Client: How does a nanobody grip a site where greasy side chains sit among loops whose polar backbone also needs partners? My target is a DUF2958 domain-containing protein from Coriobacteriia.

Target: MCSAEIGNQPLYSQDGKKAETVVYGHWFSCLNGWDFYATEYDEETGDMFGFVFGAVPEMGYFNLAELEEINRKYGMNFFERETYFTPKRAIEIPRIAEAFGYLWEK

Starting nanobody: EVQLVESGGGLVQPGRSLTLSCAASGFTVSNWNMGWYRQAPGKQRELVAAINAGGIRYADSVKGRFTISRDNAKNSIYLQMNSLRPEDTALYYCAANSPDRPYLLYWGQGTQVTVSS

In silico complex, binder last:
Amino acid sequence: MCSAEIGNQPLYSQDGKKAETVVYGHWFSCLNGWDFYATEYDEETGDMFGFVFGAVPEMGYFNLAELEEINRKYGMNFFERETYFTPKRAIEIPRIAEAFGYLWEK
Amino acid sequence: EVQLVESGGGLVQPGRSLTLSCAASGFTVSNWNMGWYRQAPGKQRELVAAINAGGIRYADSVKGRFTISRDNAKNSIYLQMNSLRPEDTALYYCAANSPDRPYLLYWGQGTQVTVSS
């Protein structure tokens, strides 16, 4: 599902947009509290780029196949996709705005 | 050795309540990510509720009816289940996850909840 919309946003296509960067998808784990917000997708590798909320907030890569492999290991959706997520600007997402908003003020 | 022991399941009528307990040993519940999952026959195991440093999360299907809580003195977590429905029938598992090993899950053996007339 996400490849169709994210596939139109190649890696680096949103470089330099900062607060106006569009987020196209959200994956998360309710158990451990991690969030992954995708802004770009590499069709060749399956890598996603975006905002990663793991041990610390950072911009970086995550790979959907790796999340799905962990789910497969446990036979369940340890990592889940937010089903009703609609594309929106990074600044509109509270967790992203809180962690990165200071970098975009001026 | 990490162990999780669930209890409190049973057969109840729709609309009634149950409280599940999960006693933990081998770690301190306040320092770990803890939660409840459930699995109905023929279905994939799904999250019910989680409690971690970032707060509490619930599956949409149980919001307003179920409450997760933690008792550090008893090294236990609980799931208060109110307004039970037949679709809540499942084997309920306690799950634990150390922040240091974030992709490693520990499980209990599960406790059965059956909601039926």
């Amino acid at each position: 599902m996400c490849s169709a919309e994210i596939g139109n946003q190649p890696l680096y296509s949103q470089d330099g947009k900062k607060a106006e960067t569009v987020v196209y998808g959200h994956w998360f784990s309710c158990l451990n509290g991690w969030d992954f917000y995708a802004t770009e997708y590499d069709e060749e590798t399956g890598d996603m780029f975006g905002f990663v909320f793991g041990a610390v907030p950072e911009m970086g890569y995550f790979n959907l196949a790796e999340l799905e492999e962990i789910n497969r290991k446990y036979g369940m959706n340890f990592f889940e996709r937010e089903t009703y997520f609609t594309p929106k600007r990074a600044i509109e997402i509270p967790r992203i705005a809180e962690a990165f908003g200071y970098l975009w003020e001026k | 050795e990490v162990q999780l022991v669930e209890s409190g399941g049973g057969l109840v009528q729709p609309g009634r309540s149950l409280t599940l307990s999960c006693a933990a040993s081998g770690f301190t519940v306040s320092n770990w990510n803890m939660g409840w999952y459930r699995q109905a026959p023929g279905k994939q195991r799904e999250l019910v509720a989680a409690i971690n440093a970032g707060g509490i999360r619930y599956a949409d299907s149980v919001k307003g009816r179920f409450t997760i809580s933690r008792d550090n003195a008893k090294n236990s977590i609980y799931l208060q289940m109110n307004s039970l429905r037949p679709e809540d029938t499942a084997l309920y598992y306690c799950a634990a996850n150390s922040p240091d090993r974030p992709y490693l899950l520990y499980w209990g053996q599960g406790t059965q909840v059956t909601v039926s007339s």

Consultant: It needs both nonpolar packing and hydrogen bonds. The binder's CDR1 and CDR2 loops meet the target loop from Cys30 to Asn32, CDR3 reaches target Trp34, Ile70, Tyr74, Phe78 and Phe79, and the framework covers target Met76. Numbering is sequential along each chain. Structures and outcomes alike are computed, with no lab measurement behind them. Each design is compared with the baseline, the best so far.

Client: Does the binder bind the target better with N33I+P102N?

Consultant: No, it is predicted to bind far worse. In the baseline, binder Asn33 rests against target Leu31 and Asn32, while binder Pro102 touches target Trp34 and hydrogen-bonds through its backbone to target Asn32. The variant has no reliable placement, and this design cannot separate the two swaps.

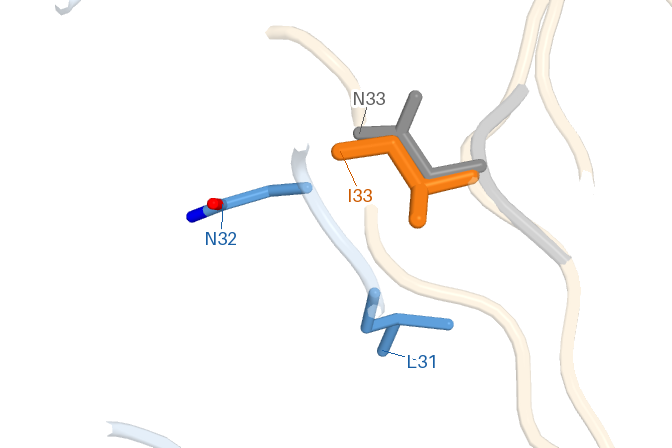
N33I overlaid on the baseline pose, with the old side chain gray, the new one orange, and target Leu31 and Asn32 blue. Only one of the repeated predictions is pictured each time, with dashes for its possible hydrogen bonds; the text follows the consensus of the predictions, so the two can differ.

Client: Judge Y103I: does binding drop?

Consultant: Yes, predicted binding drops sharply. Tyr103 in CDR3 nestles against target Trp34, Ile70 and Phe79, and its backbone hydrogen-bonds to target Tyr74. Isoleucine leaves the pose uncertain. It is hydrophobic, but branching close to the backbone may give it the wrong shape.

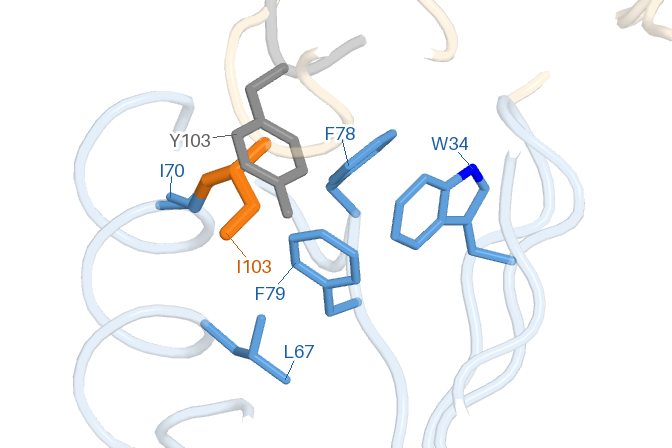
Y103I with target Trp34, Leu67, Ile70, Phe78 and Phe79.

Client: Would L104I count as affinity-maturing?

Consultant: No, predicted affinity stays about flat. Leu104 in CDR3 only grazes target Tyr74, and isoleucine brushes target Lys73 and Tyr74, so little seems at stake. The baseline retains leucine.

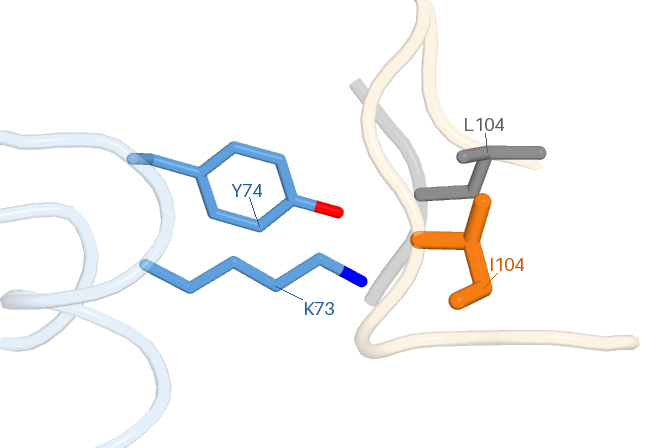
L104I beside target Lys73 and Tyr74.

Client: Give me a call on P102L: keep, cut, or indifferent?

Consultant: Cut; modelled binding worsens greatly. Proline's contacts with target Asn32 and Trp34 give way to an unsettled pose, this time from a single swap. Its ring restricts the backbone and may hold CDR3 in shape.

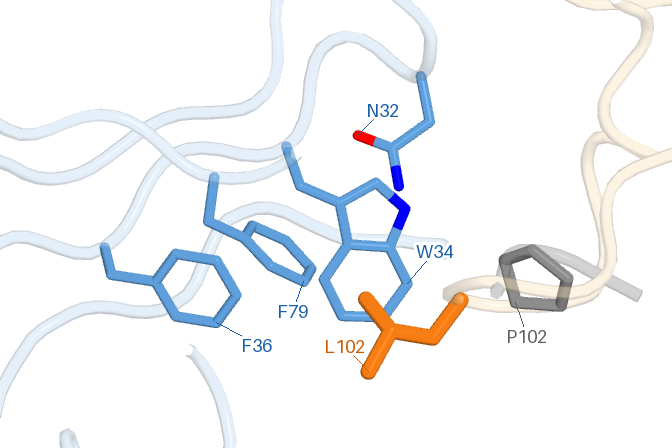
P102L with target Asn32, Trp34, Phe36 and Phe79.

Client: Is binding better with N33T?

Consultant: No, it is predicted to be worse. Asn33 in CDR1 lies against target Leu31 and Asn32, whereas the threonine variant cannot be placed with confidence. Threonine is also polar, but may lack the amide's reach.

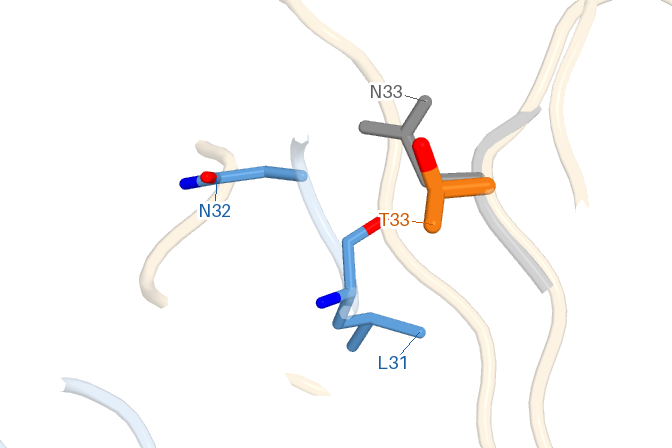
N33T overlaid on the baseline pose, beside target Leu31 and Asn32.

Client: Judge N52F+L105F: does binding drop?

Consultant: Yes, steeply in the prediction. Asn52 in CDR2 hydrogen-bonds to the backbone of target Cys30 and Leu31, and Leu105 in CDR3 leans on target Tyr74 and Phe78. No dependable pose emerges. Phenylalanine cannot make an amide's hydrogen bonds and is bulkier than leucine, so either swap could be responsible.

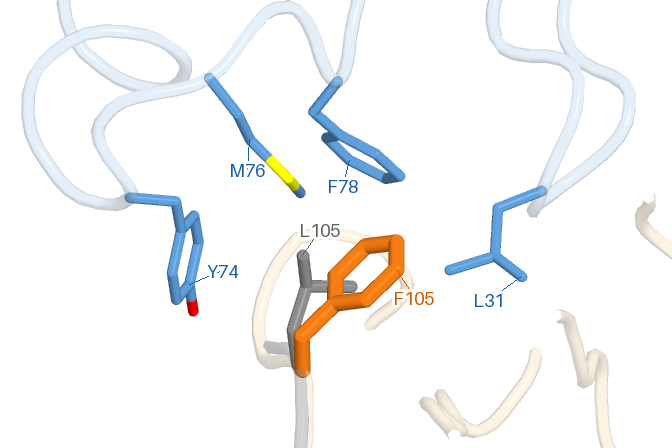
L105F overlaid on the baseline pose, with target Leu31, Tyr74, Met76 and Phe78.

Client: Would N33S mature affinity?

Consultant: No, it erodes predicted affinity. With the pose uncertain, nothing clearly replaces asparagine's contacts with target Leu31 and Asn32. As with threonine, a short hydroxyl side chain seems a poor substitute.

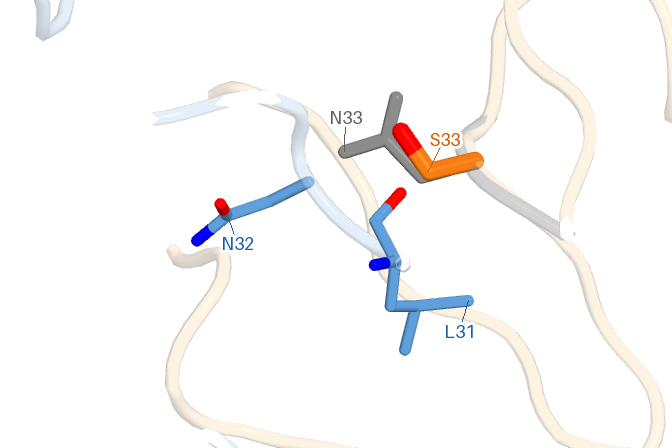
N33S overlaid on the baseline pose, near target Leu31 and Asn32.

Client: Your call on G35D: keep, cut, or indifferent?

Consultant: Cut; computed binding is much worse. Gly35 in CDR1 sits just within reach of target Leu31, and aspartate yields no trustworthy pose. It probably forces bulk and charge into a tight, nonpolar space.

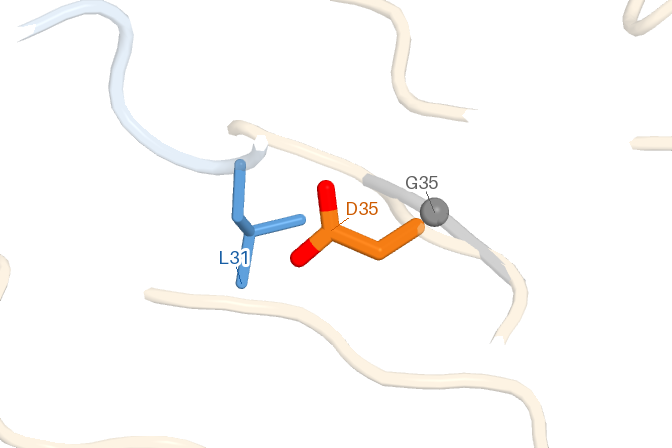
G35D overlaid on the baseline pose, beside target Leu31.

Client: Does the binder do better with A50Y?

Consultant: No, expected binding is far worse. Ala50 in CDR2 tucks against target Cys30 and Leu31, while the tyrosine variant has no clear placement. Where a methyl group already reaches the target, a ring likely crowds it.

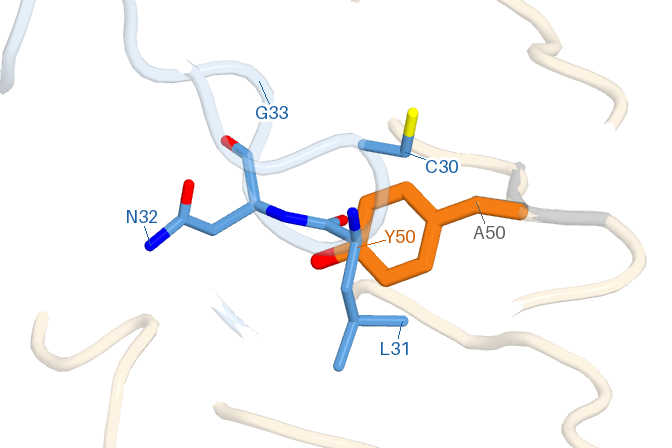
A50Y overlaid on the baseline pose, with target Cys30, Leu31, Asn32 and Gly33.

Client: Judge N97H: does binding fall?

Consultant: Yes, predicted binding falls a long way. Asn97 in CDR3 contacts target Leu31, and histidine leaves the complex ill-defined. Its larger, rigid ring may not fit there.

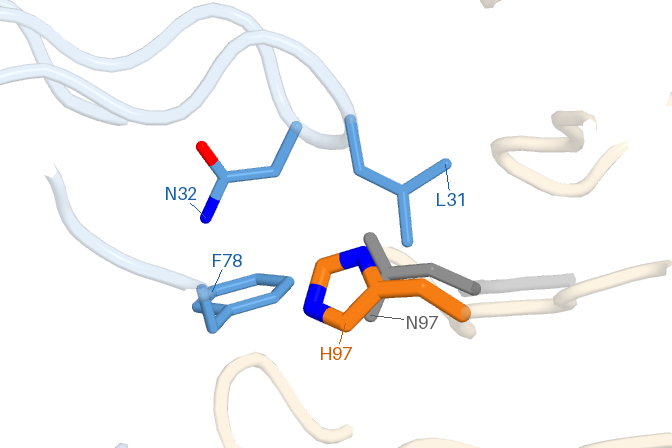
N97H with target Leu31, Asn32 and Phe78.

Client: Is Y103N an affinity-maturing swap?

Consultant: No, it severely erodes modelled affinity. Tyrosine's packing against target Trp34, Ile70 and Phe79 gives way to an unreliable pose. A small polar amide presumably covers that greasy patch poorly.

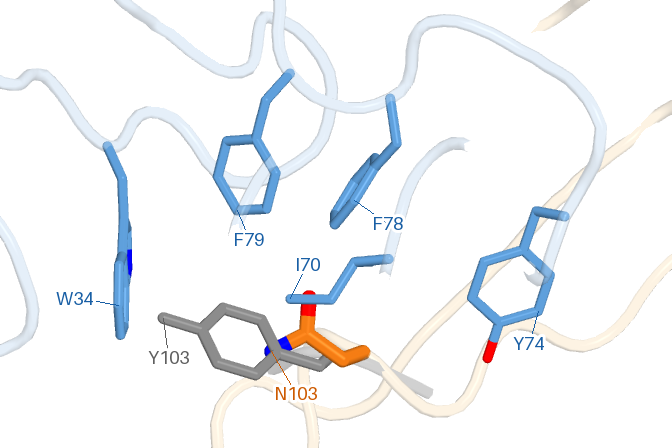
Y103N overlaid on the baseline pose, with target Trp34, Ile70, Tyr74, Phe78 and Phe79.

Client: Keep, cut, or indifferent on G35Y?

Consultant: Cut; predicted binding worsens greatly. Glycine skims target Leu31, and tyrosine gives no convincing pose. Since charged and aromatic replacements both fare badly, lack of room is the simplest inference.

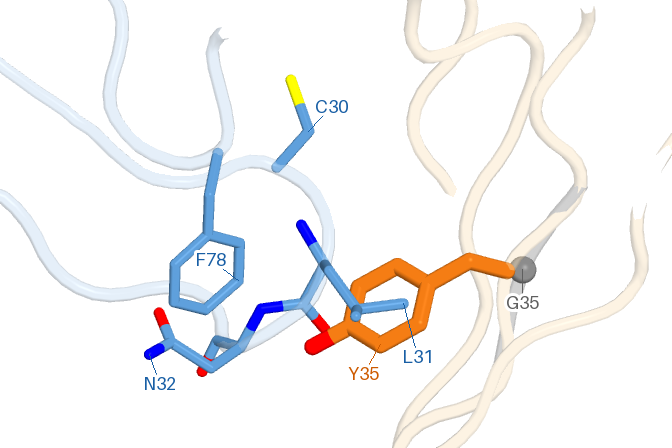
G35Y overlaid on the baseline pose, with target Cys30, Leu31, Asn32 and Phe78.

Client: Is binding better with Y103L?

Consultant: No, it is predicted to be about the same, so the baseline stands. Leucine preserves the packing against target Trp34, Ile70 and Phe79 and the backbone hydrogen bond to target Tyr74. A ring therefore seems optional. Leucine branches farther out than isoleucine, which may explain their different outcomes.

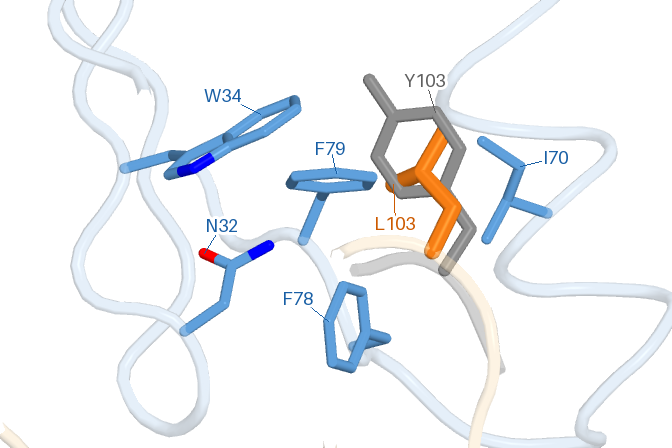
Y103L with target Asn32, Trp34, Ile70, Phe78 and Phe79.

Client: Judge L105I: does binding drop?

Consultant: No, predicted binding climbs, and this becomes the baseline. Isoleucine keeps leucine's contacts with target Tyr74 and Phe78, including the backbone hydrogen bond to Tyr74. It also reaches target Leu31, which binder Asn33 no longer rests against. A hydrocarbon neighbour may suit that leucine better.

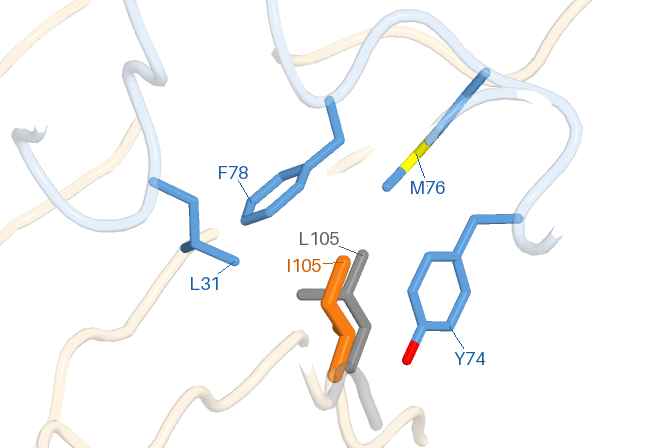
L105I with target Leu31, Tyr74, Met76 and Phe78.

Client: Would Y103L mature affinity on this baseline?

Consultant: Yes, it matures predicted affinity and is carried forward with L105I. Leucine again preserves tyrosine's contacts, while binder Asn52 loses its hydrogen bond to the backbone of target Leu31. The contacts do not explain the gain, but the swap's effect appears to depend on binder position 105.

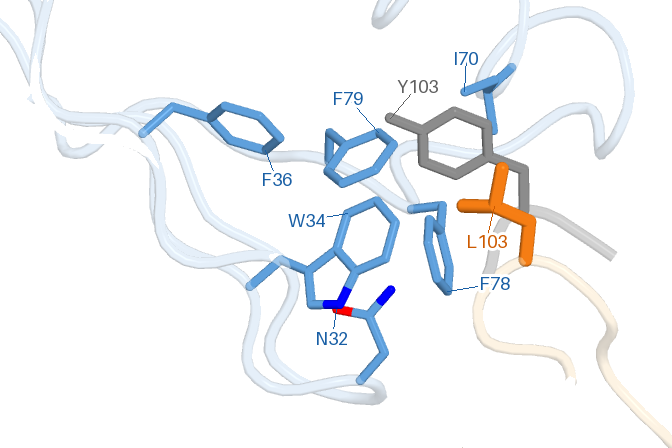
Y103L with target Asn32, Trp34, Phe36, Ile70, Phe78 and Phe79.

Client: Give me a call on M34F+L103F: keep, cut, or indifferent?

Consultant: Keep both; modelled binding improves. Position 34 in CDR1 only grazes target Leu31, before and after. Binder Phe103 retains leucine's packing against target Trp34, Ile70 and Phe79 and its backbone bond to target Tyr74, and binder Asn52 gains contact with target Asn32. Phe103 may fill the aromatic patch better, or binder Phe34 may adjust the nanobody's own packing, but neither swap can take the credit alone.

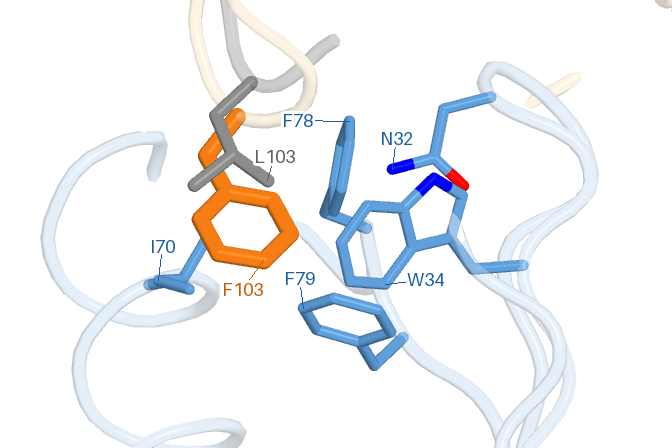
L103F with target Asn32, Trp34, Ile70, Phe78 and Phe79.

Client: Which design ranks highest overall?

Consultant: The one carrying M34F+Y103F+L105I. Its predicted binding is far better than the start's, with moderate confidence in the interface.

Its sequence: EVQLVESGGGLVQPGRSLTLSCAASGFTVSNWNFGWYRQAPGKQRELVAAINAGGIRYADSVKGRFTISRDNAKNSIYLQMNSLRPEDTALYYCAANSPDRPFLIYWGQGTQVTVSS

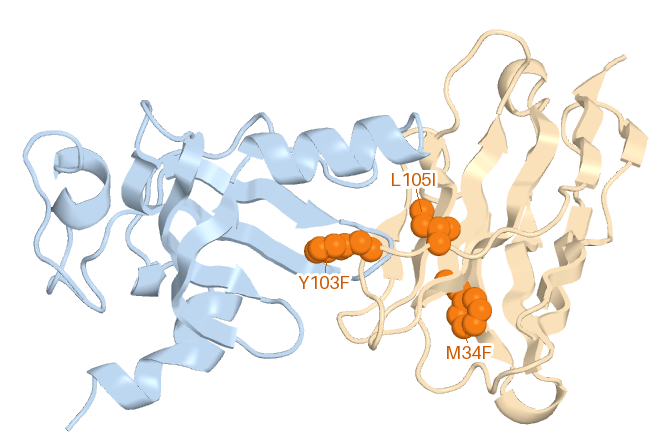
The whole final complex, with the target pale blue, the binder pale orange, and the side chains changed by M34F+Y103F+L105I as orange spheres.

Client: So what does this target want from a binder?

Consultant: The predictions favor well-shaped hydrophobic side chains in CDR3: proline at 102 against target Trp34, isoleucine at 105 spanning target Leu31, Tyr74 and Phe78, and leucine or phenylalanine at 103 against target Trp34, Ile70 and Phe79, the phenylalanine seen only alongside M34F. Near the target's Cys30 to Asn32 loop, they favor keeping binder Gly35 and Ala50 small and retaining asparagine at 33, 97 and, less certainly, 52. Framework Tyr37, Gln44, Arg45 and Trp107 cover target Met76, and binder Leu47 and Arg57 meet target Cys30, though no swap tests them.

The predictions argue against added bulk at binder positions 35, 50 and 97, short hydroxyl side chains at 33, leucine at 102, and asparagine or isoleucine at 103.